# Interface mutations in a nanobody designed against ketosteroid isomerase

The chosen site on ketosteroid isomerase from Pseudomonadota posed a problem of mixed chemistry. Aromatic, aliphatic and sulfur-containing side chains lay among charged residues and exposed loop backbone, so a binder had to cover nonpolar surface without leaving buried polar groups unpaired.

Target sequence: MPSNEEIIRELYAASEGRGLDAEKFVSMFSDQGYMWDMASGMKFRGQAIGGCIAGFASAFPDVHRELLSIYVAKNVVVVELATRGTHKGELPLASGTLAPTGKTIDVPSCDVFHLENGKVISFHCYNEASVMQQQLGVGLG

Starting nanobody (VHH): QLQLVESGGGLVQAGGSMRLSCAASRNVDFFFMGWHRQAPGKQRELVAKIFFDSTLYADSVKGRFTISRDNTKNTVYLQMNSLKVEDTAVYYCAADFAFFLVYYWGQGTQVTVSS

All structures were modeled, and every binding outcome was predicted from them rather than measured. Numbering is sequential along each chain and follows no antibody scheme. Each mutant was compared with its parent, the best design up to that point.

## 1. F51I and F52W

In the binder's CDR2, Phe51 lay against target Met42, Phe44, Gly51 and Cys52, and Phe52 against target Gln47, Ala48 and Gly51. With F51I and F52W, predicted affinity was far lower, and the starting design was kept. The mutant could not be placed reliably. Isoleucine may have covered too little surface, or tryptophan may have been too bulky.

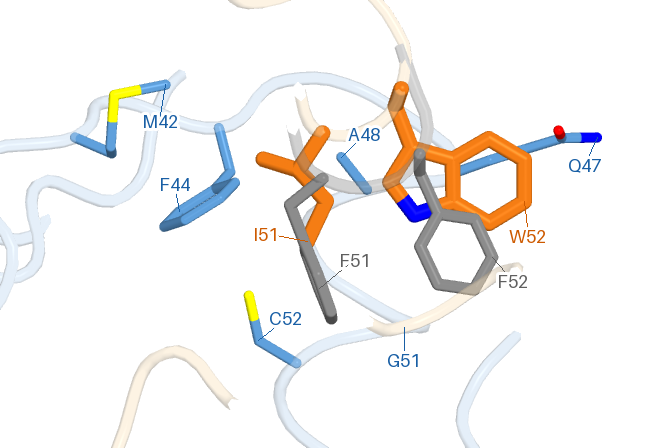
F51I and F52W, with old side chains gray, new ones orange, and target residues including Met42, Phe44 and Gln47 blue. Only one of the repeated predictions is pictured each time, with dashes for its possible hydrogen bonds; a bond that most other predictions lack is treated as absent in the text.

## 2. F30Y and L101G

F30Y changed a CDR1 ring touching target Ala54, Gly55 and Ser58, while L101G removed a CDR3 side chain touching target Ala39 and Ser40. Predicted binding was stronger, and this mutant became the parent. Tyr30 rested on target Gly51, Ala54 and Gly55, and Gly101 only grazed target Gln133. Those small helix residues may accommodate a flat ring, and glycine may have relaxed CDR3, but neither mutation was tested alone.

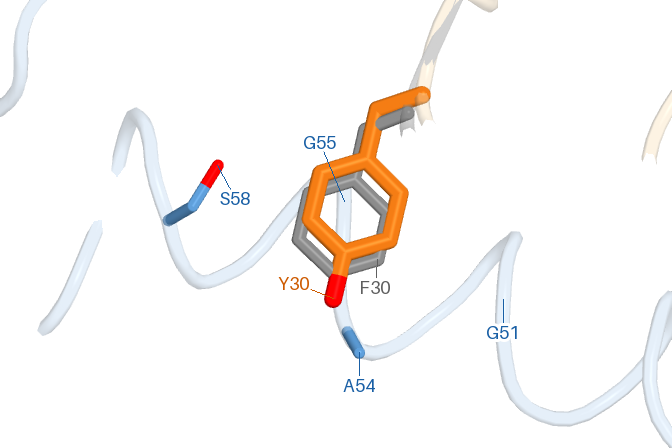
F30Y beside target Gly51, Ala54, Gly55 and Ser58.

## 3. F97L and F100I

Two CDR3 rings became aliphatic in F97L and F100I. Phe97 had contacted target Leu91 and Pro92, and Phe100 target Phe60, Leu91, Met132 and Leu136. The predicted effect was neutral, and the parent was retained. Leu97 kept both partners. Ile100 lost target Phe60 and Leu136 but preserved a backbone hydrogen bond to target Gln133. Smaller nonpolar side chains apparently sufficed.

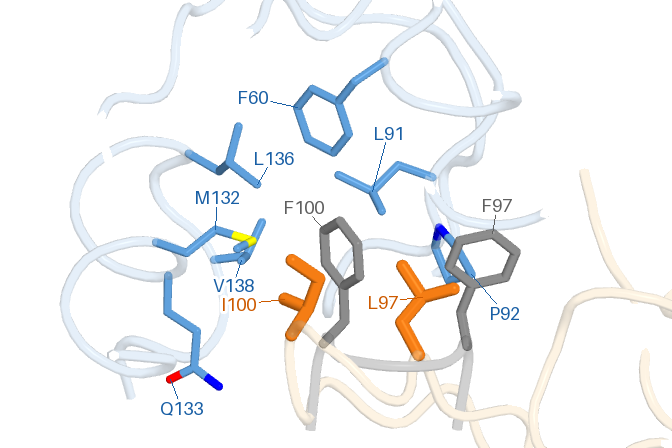
F97L and F100I among target residues including Leu91, Pro92 and Met132.

## 4. F32I and L56E

F32I replaced a CDR1 ring that met target Ser40, Met42 and Phe44, and L56E replaced a CDR2 leucine on the same methionine. The pair was predicted to boost binding greatly and was carried forward.

Ile32 stayed on target Met42 and Phe44, while Glu56 kept the methionine contact and added a hydrogen bond to the target Lys43 backbone. Although some contacts elsewhere disappeared, binder Phe99 gained contact with target Cys125 and hydrogen bonds from its own backbone to target Asp37 and Asn127. A smaller residue 32 may have let CDR3 seat better, though the two contributions were not separated.

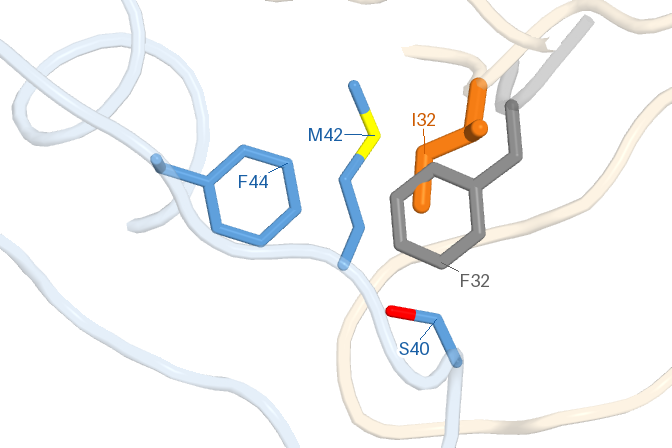
F32I beside target Ser40, Met42 and Phe44.

## 5. F51R and D96N

Binder Phe51 now spanned target Met42, Phe44, Ala48, Gly51 and Cys52, whereas Asp96 in CDR3 only brushed target Ser40 and Pro92. F51R with D96N was expected to reduce affinity sharply and was dropped. No dependable binding geometry emerged. Burying arginine in a nonpolar patch was a plausible cause, although losing the charge at position 96 could also have mattered.

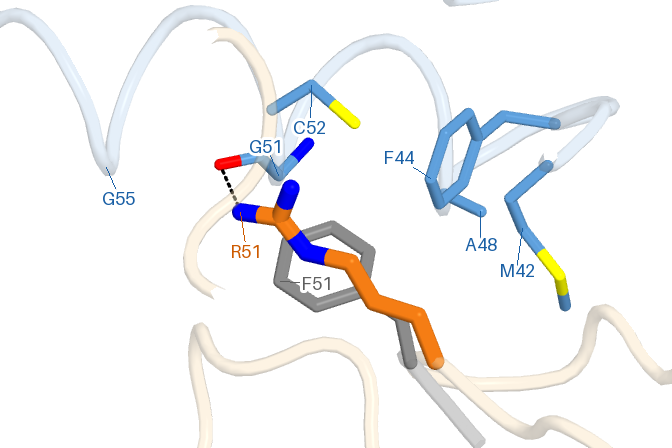
F51R with target residues including Met42, Phe44 and Cys52.

## 6. D96E

D96E lengthened the binder aspartate near target Ser40 and Pro92 by one methylene group. Predicted affinity was higher, making this mutant the parent. Glu96 still made only marginal contact, but binder Gly101 gained a backbone hydrogen bond to target Gln133, and binder Ser54 regained contact with target Phe44. The benefit was probably indirect, perhaps through the shape of CDR3.

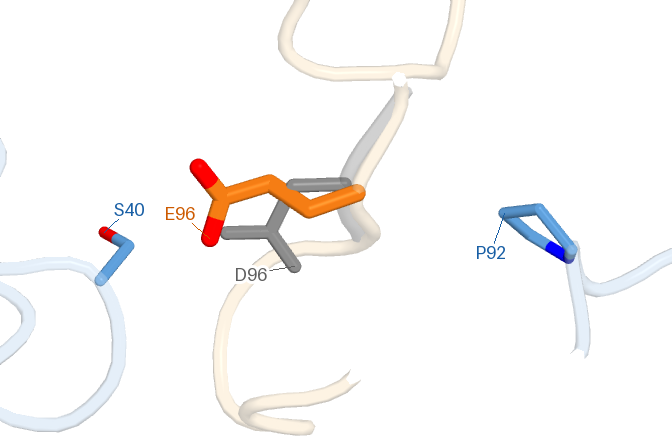
D96E near target Ser40 and Pro92.

## 7. S54D and F99M

In CDR2, Ser54 touched target Phe44 and hydrogen-bonded to the target Arg45 backbone. In CDR3, Phe99 sat among target Met35, Asp37, Cys52, Phe56, Cys125 and Asn127. The predicted effect of S54D with F99M was strongly negative, so neither was kept.

Asp54 preserved the serine's contacts, and Met99 lost only the packing against target Asp37, keeping its backbone hydrogen bonds. A few contacts elsewhere also went, but these changes hardly explained so large a drop. Partial burial of aspartate or poorer filling of the pocket might have been responsible.

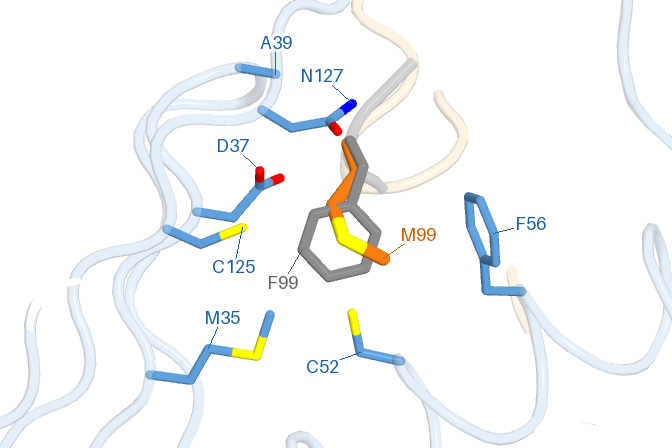
F99M among target residues including Met35, Asp37, Phe56 and Asn127.

## 8. I32Q

I32Q put an amide where the binder's isoleucine touched target Met42 and Phe44. Predicted binding was much weaker, and isoleucine stayed. The model gave no trustworthy arrangement of the complex. Since both phenylalanine and isoleucine had been accommodated, the likely problem was glutamine's polarity against two nonpolar side chains.

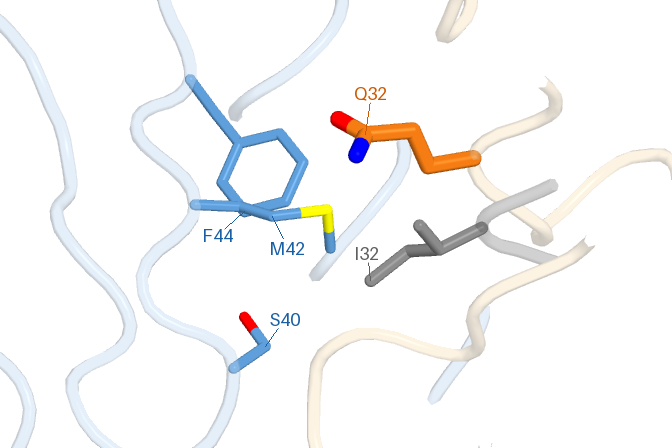
I32Q beside target Ser40, Met42 and Phe44.

## 9. K49H and T55M

K49H and T55M both altered CDR2. Lys49 had hydrogen-bonded to the target Ser40 backbone and lain along target Met42, which binder Thr55 scarcely reached. The mutations were predicted to diminish binding greatly and were discarded. His49 kept the methionine contact but lost the hydrogen bond, Met55 remained peripheral, and the binder's N-terminus lost contacts. Histidine was probably too short to replace lysine, though a cost from Met55 was not excluded.

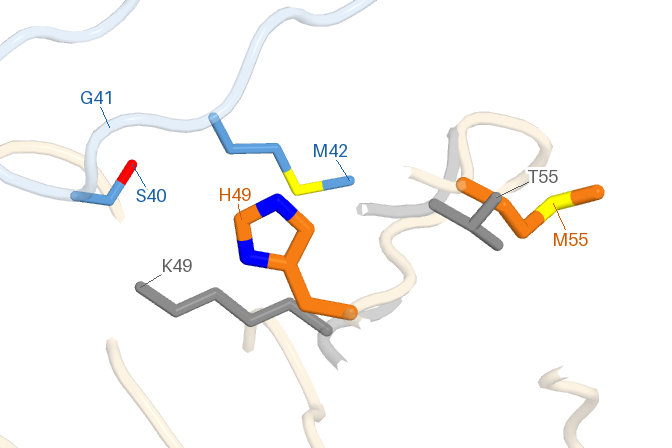
K49H and T55M near target Ser40, Gly41 and Met42.

## 10. E56V and Y104N

E56V replaced the glutamate bridging target Met42 and Lys43, and Y104N replaced a CDR3 ring on target Ser95 and Gly96. Predicted affinity was essentially unchanged, and the parent stood. Val56 kept the methionine contact without the hydrogen bond, while Asn104 bonded to the target Leu93 backbone. Either both positions were tolerant or the changes offset each other.

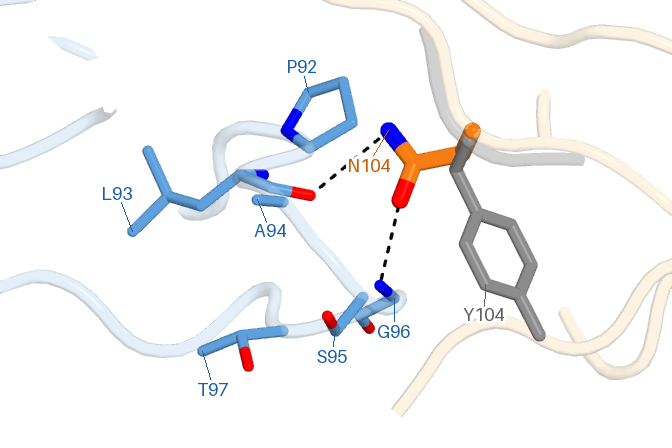
Y104N along the target loop from Pro92 to Thr97.

## 11. F31Y and F97M

Phe31 in CDR1 touched target Pro92 and Leu98, and binder Phe97 now reached target Gly55, Phe56, Ala59, Leu91 and Pro92. F31Y with F97M left predicted binding about the same and was not adopted. Tyr31 kept both partners, whereas Met97 kept only target Gly55 and Leu91. As with leucine earlier, nonpolar character seemed more important at position 97 than a ring.

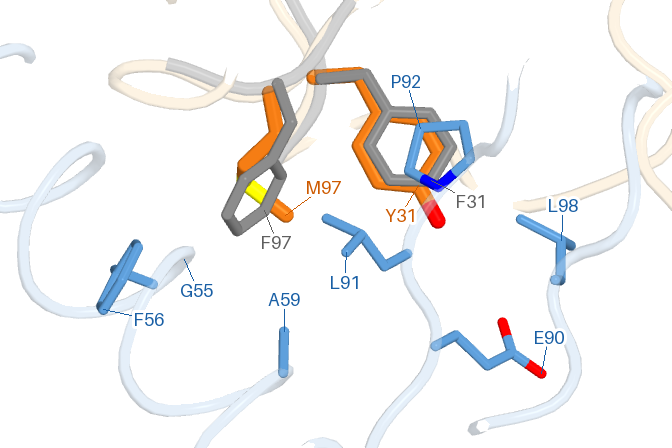
F31Y and F97M with target residues including Gly55, Leu91, Pro92 and Leu98.

## 12. S54K

S54K placed a long cationic side chain where the binder's serine met target Phe44 and the Arg45 backbone. This mutation was expected to reduce affinity severely and was rejected. The mutant's position on the target was uncertain. Crowding or repulsion by target Arg45 was plausible, and the earlier aspartate mutant was also consistent with a preference for a small, neutral residue.

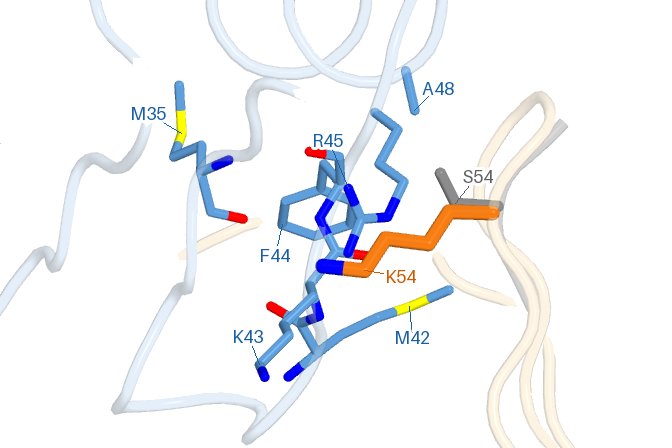
S54K laid onto the parent's pose, near target Lys43, Phe44 and Arg45.

## 13. Y30D and V102L

Y30D replaced the ring on target Gly51, Ala54, Gly55 and Ser58, and V102L enlarged a CDR3 residue touching target Leu93, Ala94 and Gln133. Predicted affinity was lower, so the parent remained. Asp30 made no persistent contact, and Leu102 exchanged target Gln133 for Val138. Binder Phe99 also lost its packing against target Asn127. The new charge or a displaced CDR3 could have accounted for the decline.

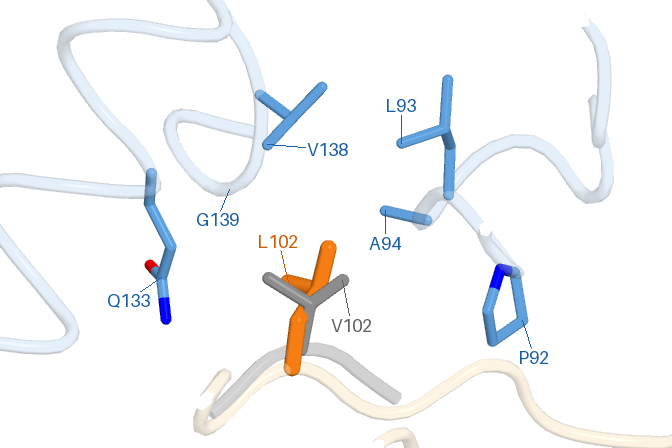
V102L near target Leu93, Ala94, Gln133 and Val138.

## 14. Y30T and E56Q

Y30T removed the same ring from the target helix, and E56Q neutralized the glutamate on target Met42 and Lys43. The predicted effect was negligible, and neither was carried forward. Thr30 had no stable partner, and Gln56 merely skimmed target Ser40, Gly41 and Met42. Both the ring and the glutamate's hydrogen bond thus appeared dispensable, suggesting that ring loss alone did not explain mutant 13.

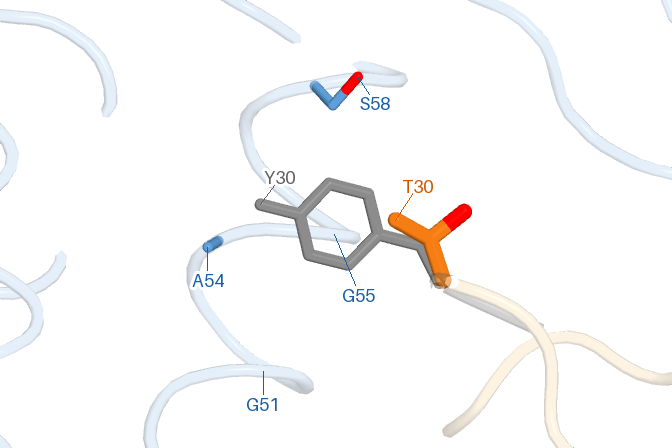
Y30T beside target Gly51, Ala54, Gly55 and Ser58.

## 15. F31Y

On its own, F31Y added a hydroxyl to the binder ring against target Pro92 and Leu98. Predicted binding was comparable to that of the parent, which was kept. Tyr31 held the same contacts and formed no hydrogen bond to the target, so the hydroxyl probably added little.

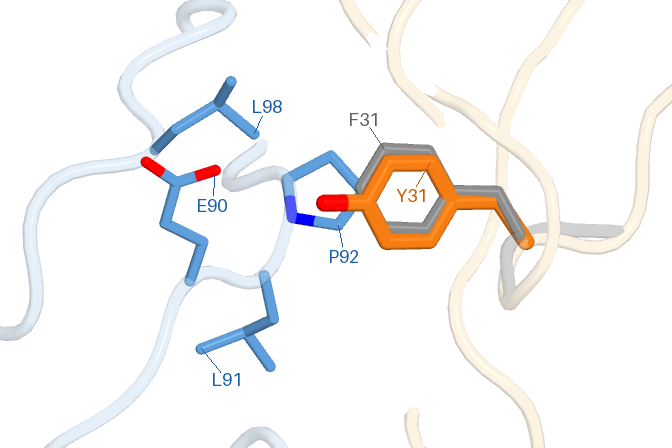
F31Y with target Glu90, Leu91, Pro92 and Leu98.

## The resulting design and the site's preferences

Mutant 6 was the best design, combining F30Y, F32I, L56E, D96E and L101G. Its predicted affinity was far higher than that of the starting nanobody, and its interface was modeled with confidence.

Final sequence: QLQLVESGGGLVQAGGSMRLSCAASRNVDYFIMGWHRQAPGKQRELVAKIFFDSTEYADSVKGRFTISRDNTKNTVYLQMNSLKVEDTAVYYCAAEFAFFGVYYWGQGTQVTVSS

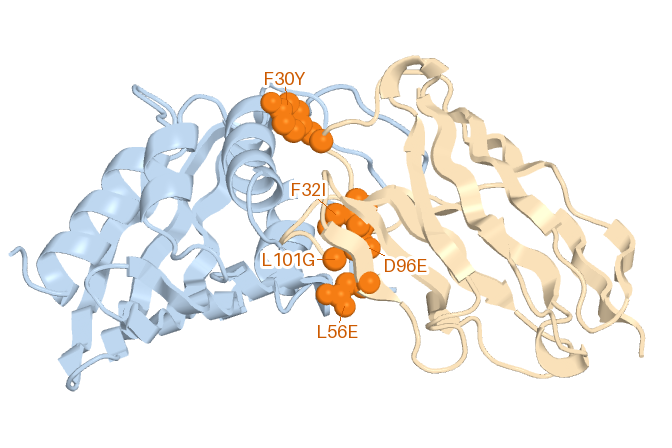
The final complex, with the target pale blue, the binder pale orange and side chains that differ from the start as orange spheres.

The predictions favored a nonpolar core, with binder Ile32 and Phe51 on target Met42 and Phe44, and binder Phe99 in the pocket lined by target Met35, Phe56 and Cys125. Around it, they favored a long donor at binder position 49 and a small neutral residue at 54, both bonded to target backbone, and glutamate over aspartate at 96. The CDR3 backbone supplied further hydrogen bonds to target Asp37, Asn127 and Gln133. Support for binder positions 49, 51 and 99 came only from paired mutations.

Binder positions 97 and 100 accepted other nonpolar side chains, and 30, 31, 56 and 104 allowed some variation. The changes to avoid, according to the predictions, were polar or charged residues at 32 and 51, charge or bulk at 54, and, less certainly, replacement of Lys49 or Phe99.